# Fitting a nanobody to a bacterial carrier domain

A tyrosine on a loop of the target, a bacterial carrier domain-containing protein, stood out at this site: it met the starting nanobody's CDR1, CDR2 and framework at once. All structures and binding effects described here were computed, and however plausible, none was measured.

Target sequence: MNDLRQKITVQFHETLDATDSKLLVDELKDDTVLLDSGLDSLGFAILVARLEEELEFDPFVEMEDAVYPVTFGDFIAIYERREAQE

Starting nanobody: QVQLVESGGGLVQPGGSLRLSCAASGSGSMFLLMGWYRQAPGEQRESVASMDMFGKTDYADSVKGRFTISRDNAKNTVALQMNSLKPEDTAVYYCHARNLLRPSLPDYWGQGTQVTVSS

Structure prediction before any mutation:
Amino acid sequence: MNDLRQKITVQFHETLDATDSKLLVDELKDDTVLLDSGLDSLGFAILVARLEEELEFDPFVEMEDAVYPVTFGDFIAIYERREAQE
Amino acid sequence: QVQLVESGGGLVQPGGSLRLSCAASGSGSMFLLMGWYRQAPGEQRESVASMDMFGKTDYADSVKGRFTISRDNAKNTVALQMNSLKPEDTAVYYCHARNLLRPSLPDYWGQGTQVTVSS
């Protein structure tokens, strides 16, 4: 598990706790569909904001074309792609 | 330089249908919330329908059961199917997008498309 992936995973769980949401699957995995995870759109916004504070970039604002992640793995990949550009 | 481009407005008889479409493009054009507002002459702009990125919808009471919002995240579009149109639905309809990720970022609006319901 790389440092970025671990930061994202930890922040995902912390965001669920902060929004009184529950993880709706036994374990958060790359193939977990975000719709089915327990994260709602407010939670998504809070998660991205918290990750920007920690990572000092926000790939969703920087994207030239919108890419909406479907799975947790898609979400991580967006951050990994952006970090690789540095 | 987000752009929202509406289409689909027009003149229709009461009881008729129209479908509005809005395409979003440009840097930073990922939106948690997209939807439609409308404004009739002399009235305040009001929310009609919205859909978040996960498909959760919200409708004004006056359009529930008649209007259906949909999103295509792959094409970054939002659409409004308007059925059983009434004269009171006559207004300029505006595509609206909100980026909730950054509260300091502005809401984005299309240029508006006229919908006229008249016999």

Numbering runs sequentially along each chain, without an antibody scheme. That tyrosine, Y68, hydrogen-bonded to the binder's R71, N76 and F31 backbone. Nearby, the target's helical F44 was surrounded by binder M30, L32, M53, F54 and L101. Binder S27 and G28 bonded to the target's backbone around M63, while binder R102 paired with the target's acidic E52 and D58.

Each candidate was built on the best design so far, called the working design. All changes were in the binder.

## Candidate 1: F54K and L105M

Changing F to K at position 54 and L to M at position 105 was predicted to impair binding severely. In CDR2, F54 had rested against target L34, L35, D40, S41 and F44, while L105 only grazed target V61. No reliable pose emerged. A charge beside those leucines was the likelier problem, though the changes were not separated.

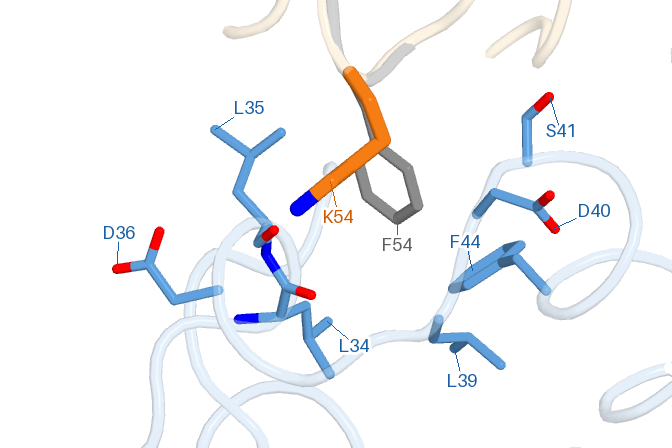
F54K laid onto the earlier pose, old side chain gray and new orange, with target residues including L34, L35 and F44 in blue. In every panel, a dashed line is a polar contact in that particular model; the text counts only contacts that most of the models share.

## Candidate 2: M30F and L33D

Against the working design, M to F at position 30 with L to D at position 33 came out far worse in predicted binding. M30 had contacted target F44, F60 and Y68, whereas L33 had no steady partner on the target. The binder could not be placed confidently, and this pair alone could not show which change was responsible.

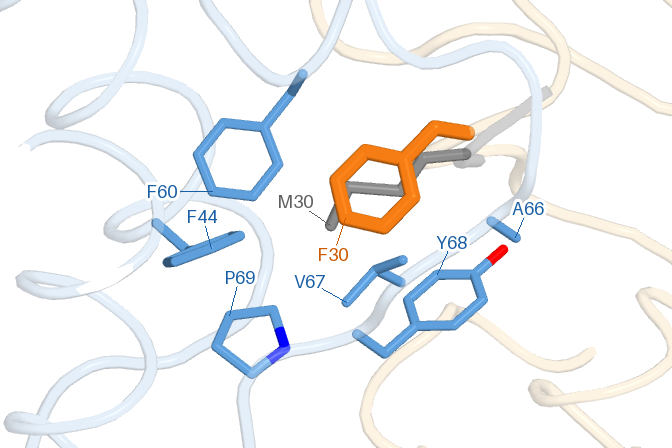
M30F among target F44, F60, V67 and Y68.

## Candidate 3: L32S

Once L became S at position 32, the binder was expected to grip far more loosely. L32 had lain against target F44 and A45, and the serine version found no dependable pose. This lone change suggested that a small polar group could not replace leucine's nonpolar bulk against the helix.

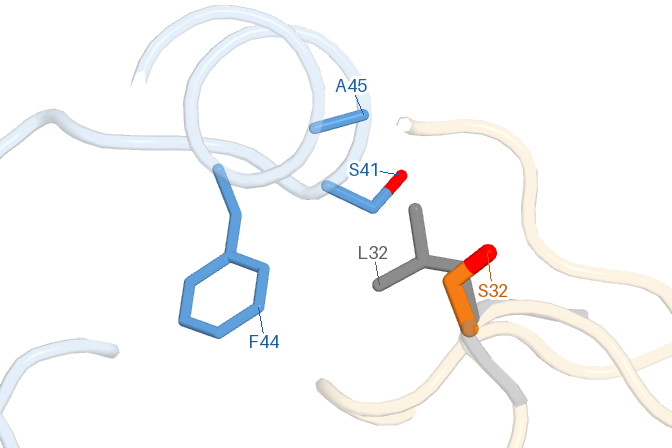
L32S laid onto the earlier pose, beside target S41, F44 and A45.

## Candidate 4: S27H and R102N

Changing S to H at position 27 and R to N at position 102 left predicted binding about the same. H27 kept serine's hydrogen bond to the target's M63 backbone, added one to the E62 backbone and leaned on E62. N102 lost the salt bridges to target E52 and D58 and only brushed V61. Gain and loss may have cancelled, or neither mattered much. Neither change was kept.

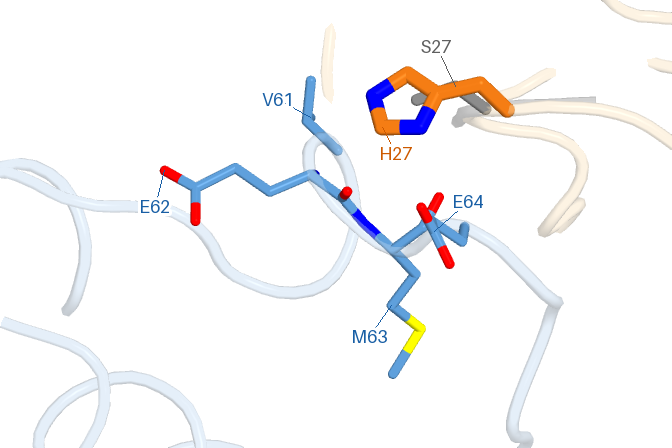
S27H beside target E62, M63 and E64.

## Candidate 5: L100Y

Compared with the working design, L to Y at position 100 was roughly equivalent in predicted binding. Both side chains merely skimmed target A45, so the larger ring apparently found nothing more to hold in this setting. Leucine stayed.

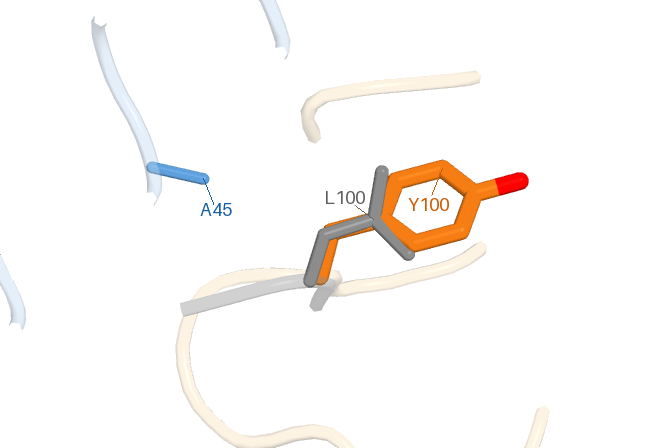
L100Y near target A45.

## Candidate 6: M34R and L105E

With M changed to R at position 34 and L to E at position 105, the modelled grip was far looser, and no trustworthy pose remained. M34 had made no steady target contact and L105 scarcely reached target V61, so lost contacts did not explain this. The new charges may have disturbed the nanobody's own packing.

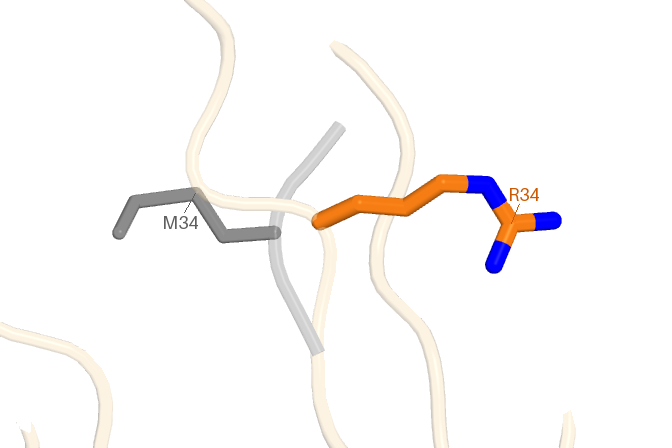
M34R laid onto the earlier pose, with no target residue close enough to draw.

## Candidate 7: G28R and L101F

Changing G to R at position 28 and L to F at position 101 sharply impaired predicted binding. G28 had made backbone hydrogen bonds with target V61 and M63, and L101 had nestled among target F44, A45, V48 and F60. The new pose was uncertain. Glycine permits unusual backbone shapes and phenylalanine needs room, so either change could have spoiled the fit.

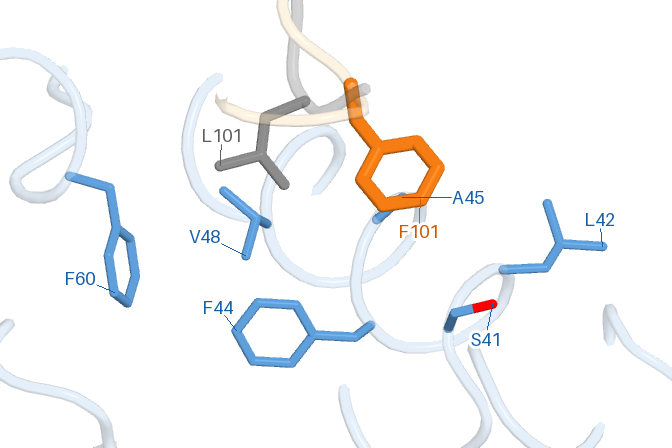
L101F among target F44, A45, V48 and F60.

## Candidate 8: S27P and L101A

Set beside the working design, S to P at position 27 with L to A at position 101 was predicted to bind about equally. P27 traded the hydrogen bond to target M63 for contact with E64, and A101 retained only target A45. Neighbors may have compensated: binder L100 settled onto target F44 and A45, while binder L32 shifted from F44 to S41. The working design stood.

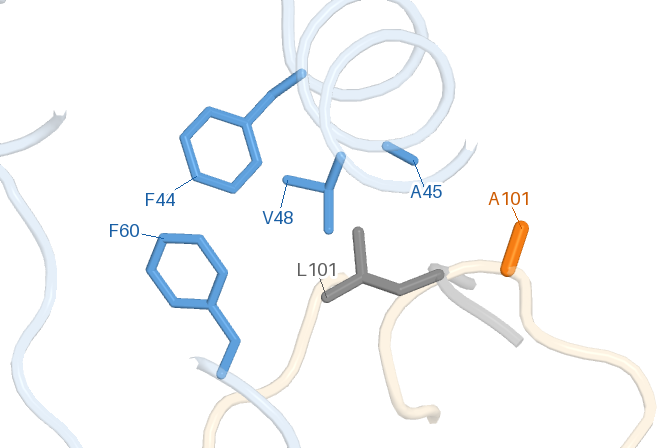
L101A with target F44, A45, V48 and F60.

## Candidate 9: M30F and D52Y

Once M became F at position 30 and D became Y at position 52, the binder was expected to grip far more tightly. F30 kept target F44, F60 and Y68 and added V67, plausibly because a ring suited this aromatic cluster. Y52 still touched target S41 but lacked aspartate's hydrogen bond, and binder F54 lost its packing against S41.

The credit could not be divided, and both changes entered the working design. In hindsight, L33D looked the likelier culprit in candidate 2.

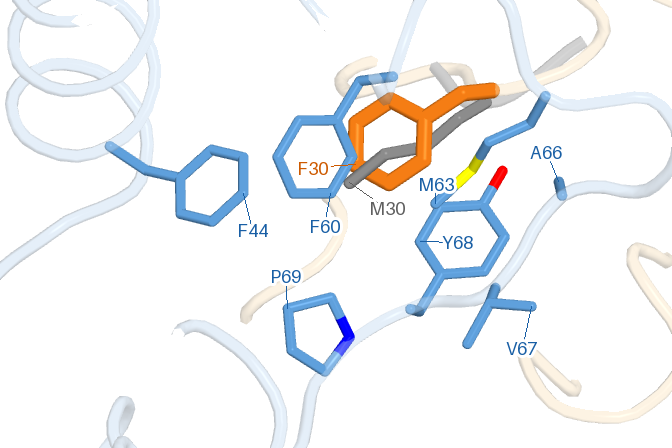
M30F surrounded by target F44, F60, V67 and Y68.

## Candidate 10: F31E and L100W

Changing F to E at position 31 and L to W at position 100 greatly weakened predicted binding and left the pose unresolved. F31 had bonded to target Y68 through its backbone, and L100 hardly met target A45, so the contacts offered little explanation. Perhaps the F31 ring helped shape CDR1.

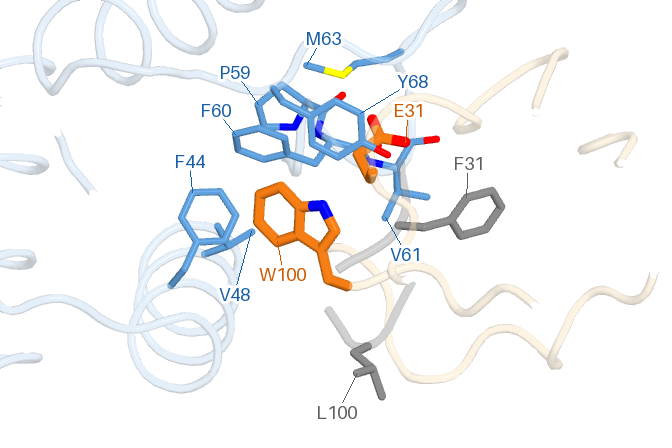
L100W and F31E laid onto the earlier pose, near target F44, F60, V61 and Y68.

## Candidate 11: F30Y and R102Y

Relative to the working design, F to Y at position 30 with R to Y at position 102 was computed to bind far worse, with no credible pose. F30 had sat among target F44, F60, V67 and Y68, where a hydroxyl might be costly to bury. Tyrosine also could not replace R102's salt bridge to target D58.

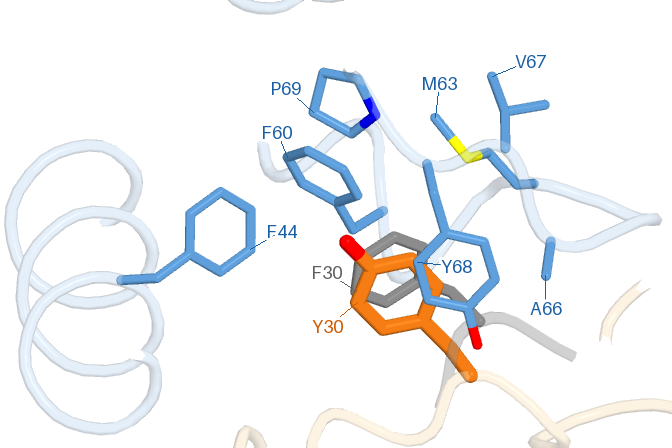
F30Y among target F44, F60, V67 and Y68.

## Candidate 12: S27L and L32Y

After changing S to L at position 27 and L to Y at position 32, the expected grip was much looser and the placement unreliable. S27 had bonded to the target's M63 backbone, and L32 had pressed on target S41 and F44. Since position 27 had accepted other residues, crowding by Y32 seemed the better explanation.

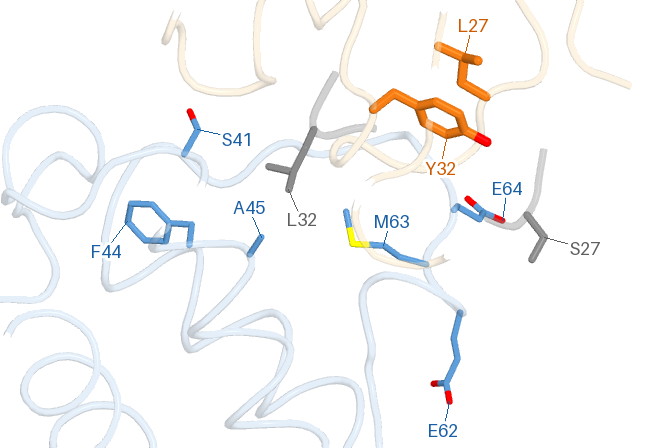
L32Y and S27L with target S41, F44, A45 and E62 to E64.

## Candidate 13: L101I

Changing L to I at position 101 improved predicted binding. I101 kept target F44, A45 and V48 but lost F60, so the contacts alone did not explain the gain. Isoleucine branches closer to the backbone, which may have steadied CDR3 against the helix. The change was carried forward.

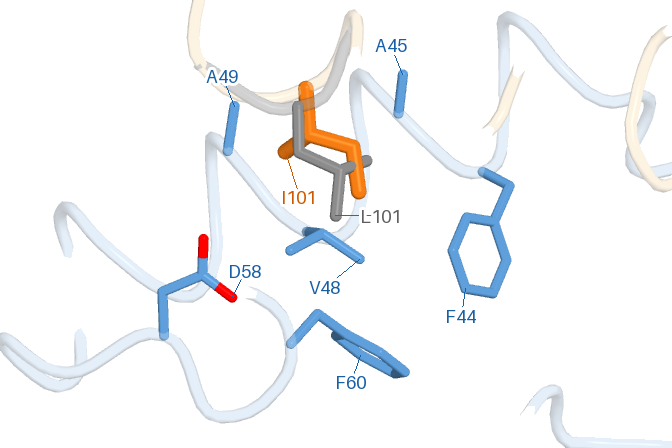
L101I beside target F44, A45, V48 and F60.

## Candidate 14: F31D and L32T

Against the working design, F to D at position 31 with L to T at position 32 fared far worse in predicted binding. F31's backbone had held target Y68, and L32 had covered target S41, F44 and A45. No convincing pose survived, consistent with this stretch of CDR1 needing nonpolar side chains.

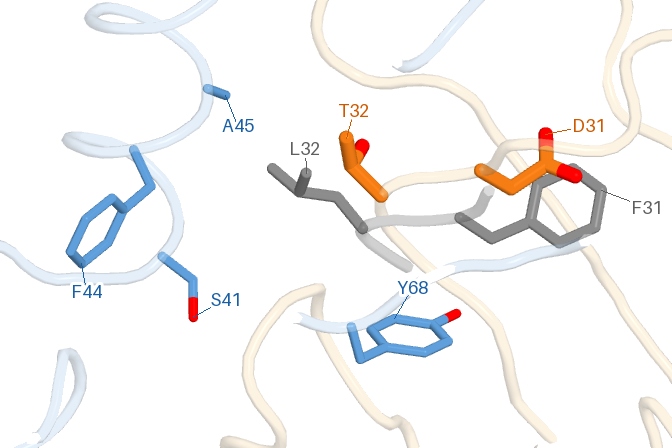
L32T and F31D near target S41, F44, A45 and Y68.

## Candidate 15: F30M and R102K

Once F became M at position 30 and R became K at position 102, the modelled grip loosened greatly. M30 lost target A66 and V67, both of which the ring had by then reached. K102 kept target V61 and the salt bridge to E52, but not the bridge to D58. Packing of binder N76 against Y68 and binder I101 against F44 also vanished. This fitted a preference for F30 without isolating it.

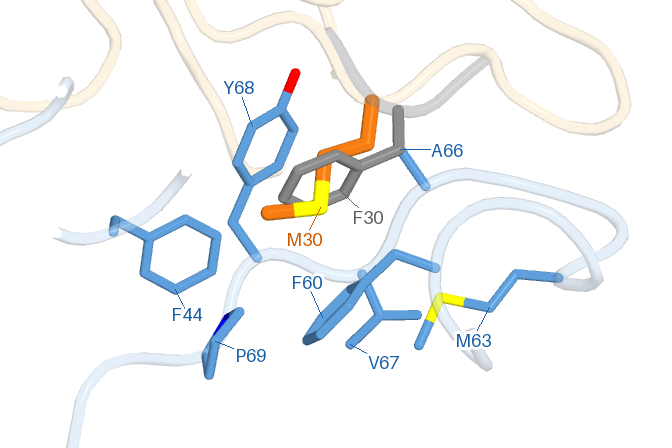
F30M with target F44, F60, A66, V67 and Y68.

## Candidate 16: G28M and R102N

Changing G to M at position 28 and R to N at position 102 badly impaired predicted binding, leaving no secure pose. G28 had bonded backbone to backbone with target M63, and R102 had bridged target E52 and D58. Because N102 had been tolerated in candidate 4, suspicion fell on losing the glycine.

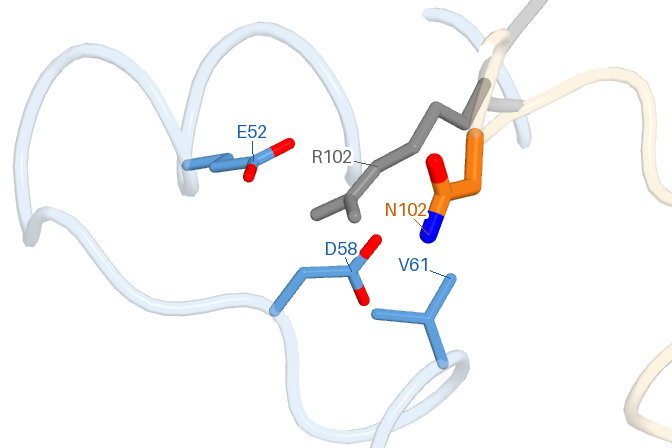
R102N laid onto the earlier pose, near target E52, D58 and V61.

## Candidate 17: S27R and L100Y

Compared with the working design, S to R at position 27 with L to Y at position 100 was predicted to bind better. S27 had by then been bonding to the target's E64 backbone. R27 instead lay along target E62 and E64, hydrogen-bonding to the E62 backbone and forming a salt bridge with E64. Where leucine had grazed target A45, Y100 contacted A45, V48, D58 and V61 and hydrogen-bonded to D58.

Binder N99 also gained target V61, while binder F30, L32 and N76 lost packing against A66, F44 and Y68, respectively. Both changes were kept. Y100 alone had made little difference in candidate 5, so its new reach probably depended on the other changes now present.

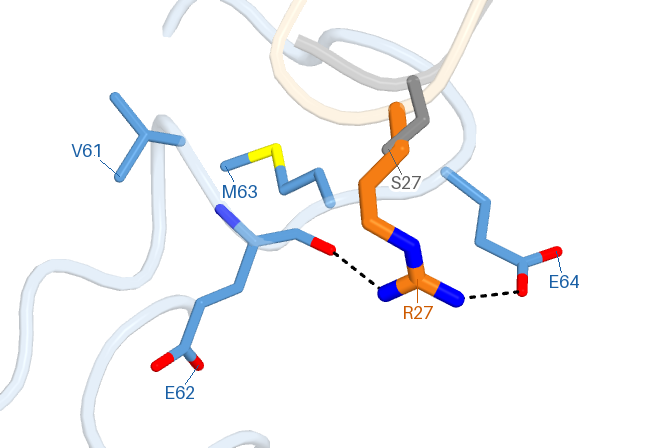
S27R beside target V61, E62, M63 and E64.

## Candidate 18: F31N and F54Q

With F changed to N at position 31 and F to Q at position 54, the binder was expected to hold far more loosely. F31's backbone had bonded to target Y68, and F54 had covered target L34, L35, D40, S41 and F44. The pose became doubtful. As in candidate 1, a polar side chain probably suited the leucine patch poorly, although N31 may have contributed.

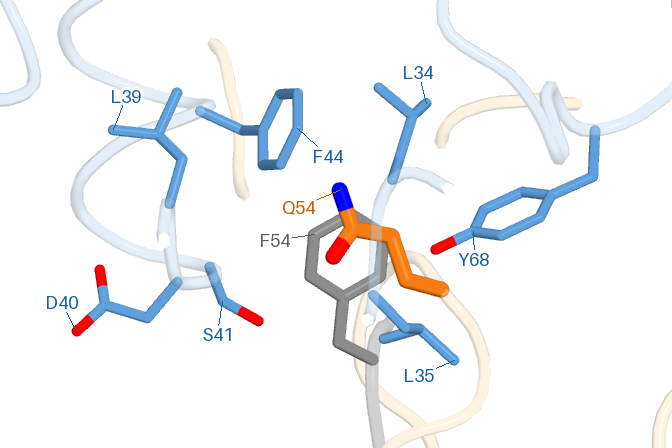
F54Q near target L34, L35, D40, S41 and F44.

## The final design

Candidate 17 was the best overall, with a confidently modelled interface and far better predicted binding than the start. It carried S27R, M30F, D52Y, L100Y and L101I. In its model, binder I101 rested on target L42, while binder Y100 covered A45 and V48.

Final sequence: QVQLVESGGGLVQPGGSLRLSCAASGRGSFFLLMGWYRQAPGEQRESVASMYMFGKTDYADSVKGRFTISRDNAKNTVALQMNSLKPEDTAVYYCHARNYIRPSLPDYWGQGTQVTVSS

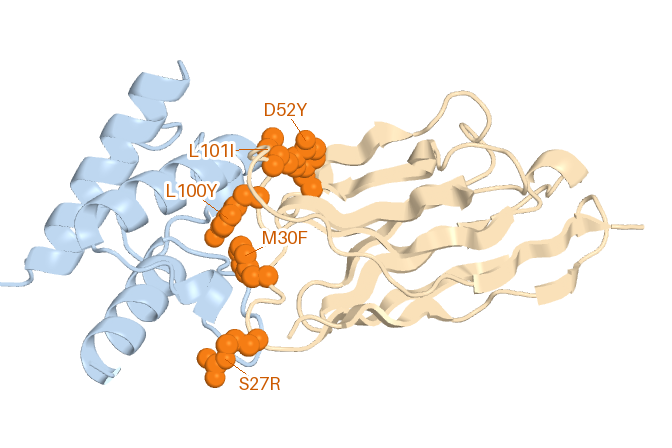
The final complex, target pale blue and binder pale orange, with side chains that differ from the start as orange spheres.

## What this target wants from a binder

The predictions favored a nonpolar core around target F44 and Y68: phenylalanine at binder position 30 in the aromatic cluster, leucine at 32 against the helix, phenylalanine at 54 over target L34 and L35, and isoleucine at 101. Tyrosine at 52, beside target S41, was favored together with F30. Binder M53, R71, N73 and N76 also held Y68 but were never varied. At the acidic rim, the predictions favored arginine at 27 paired with tyrosine at 100, reaching target E64 and D58.

They argued against serine at 32 and, less directly, against threonine or tyrosine there, replacing G28, polar residues at 31 or 54, tyrosine at 30, and charges at 33, 34 or 105. Those less direct warnings all came from paired changes, so each marked a suspect rather than an established cause.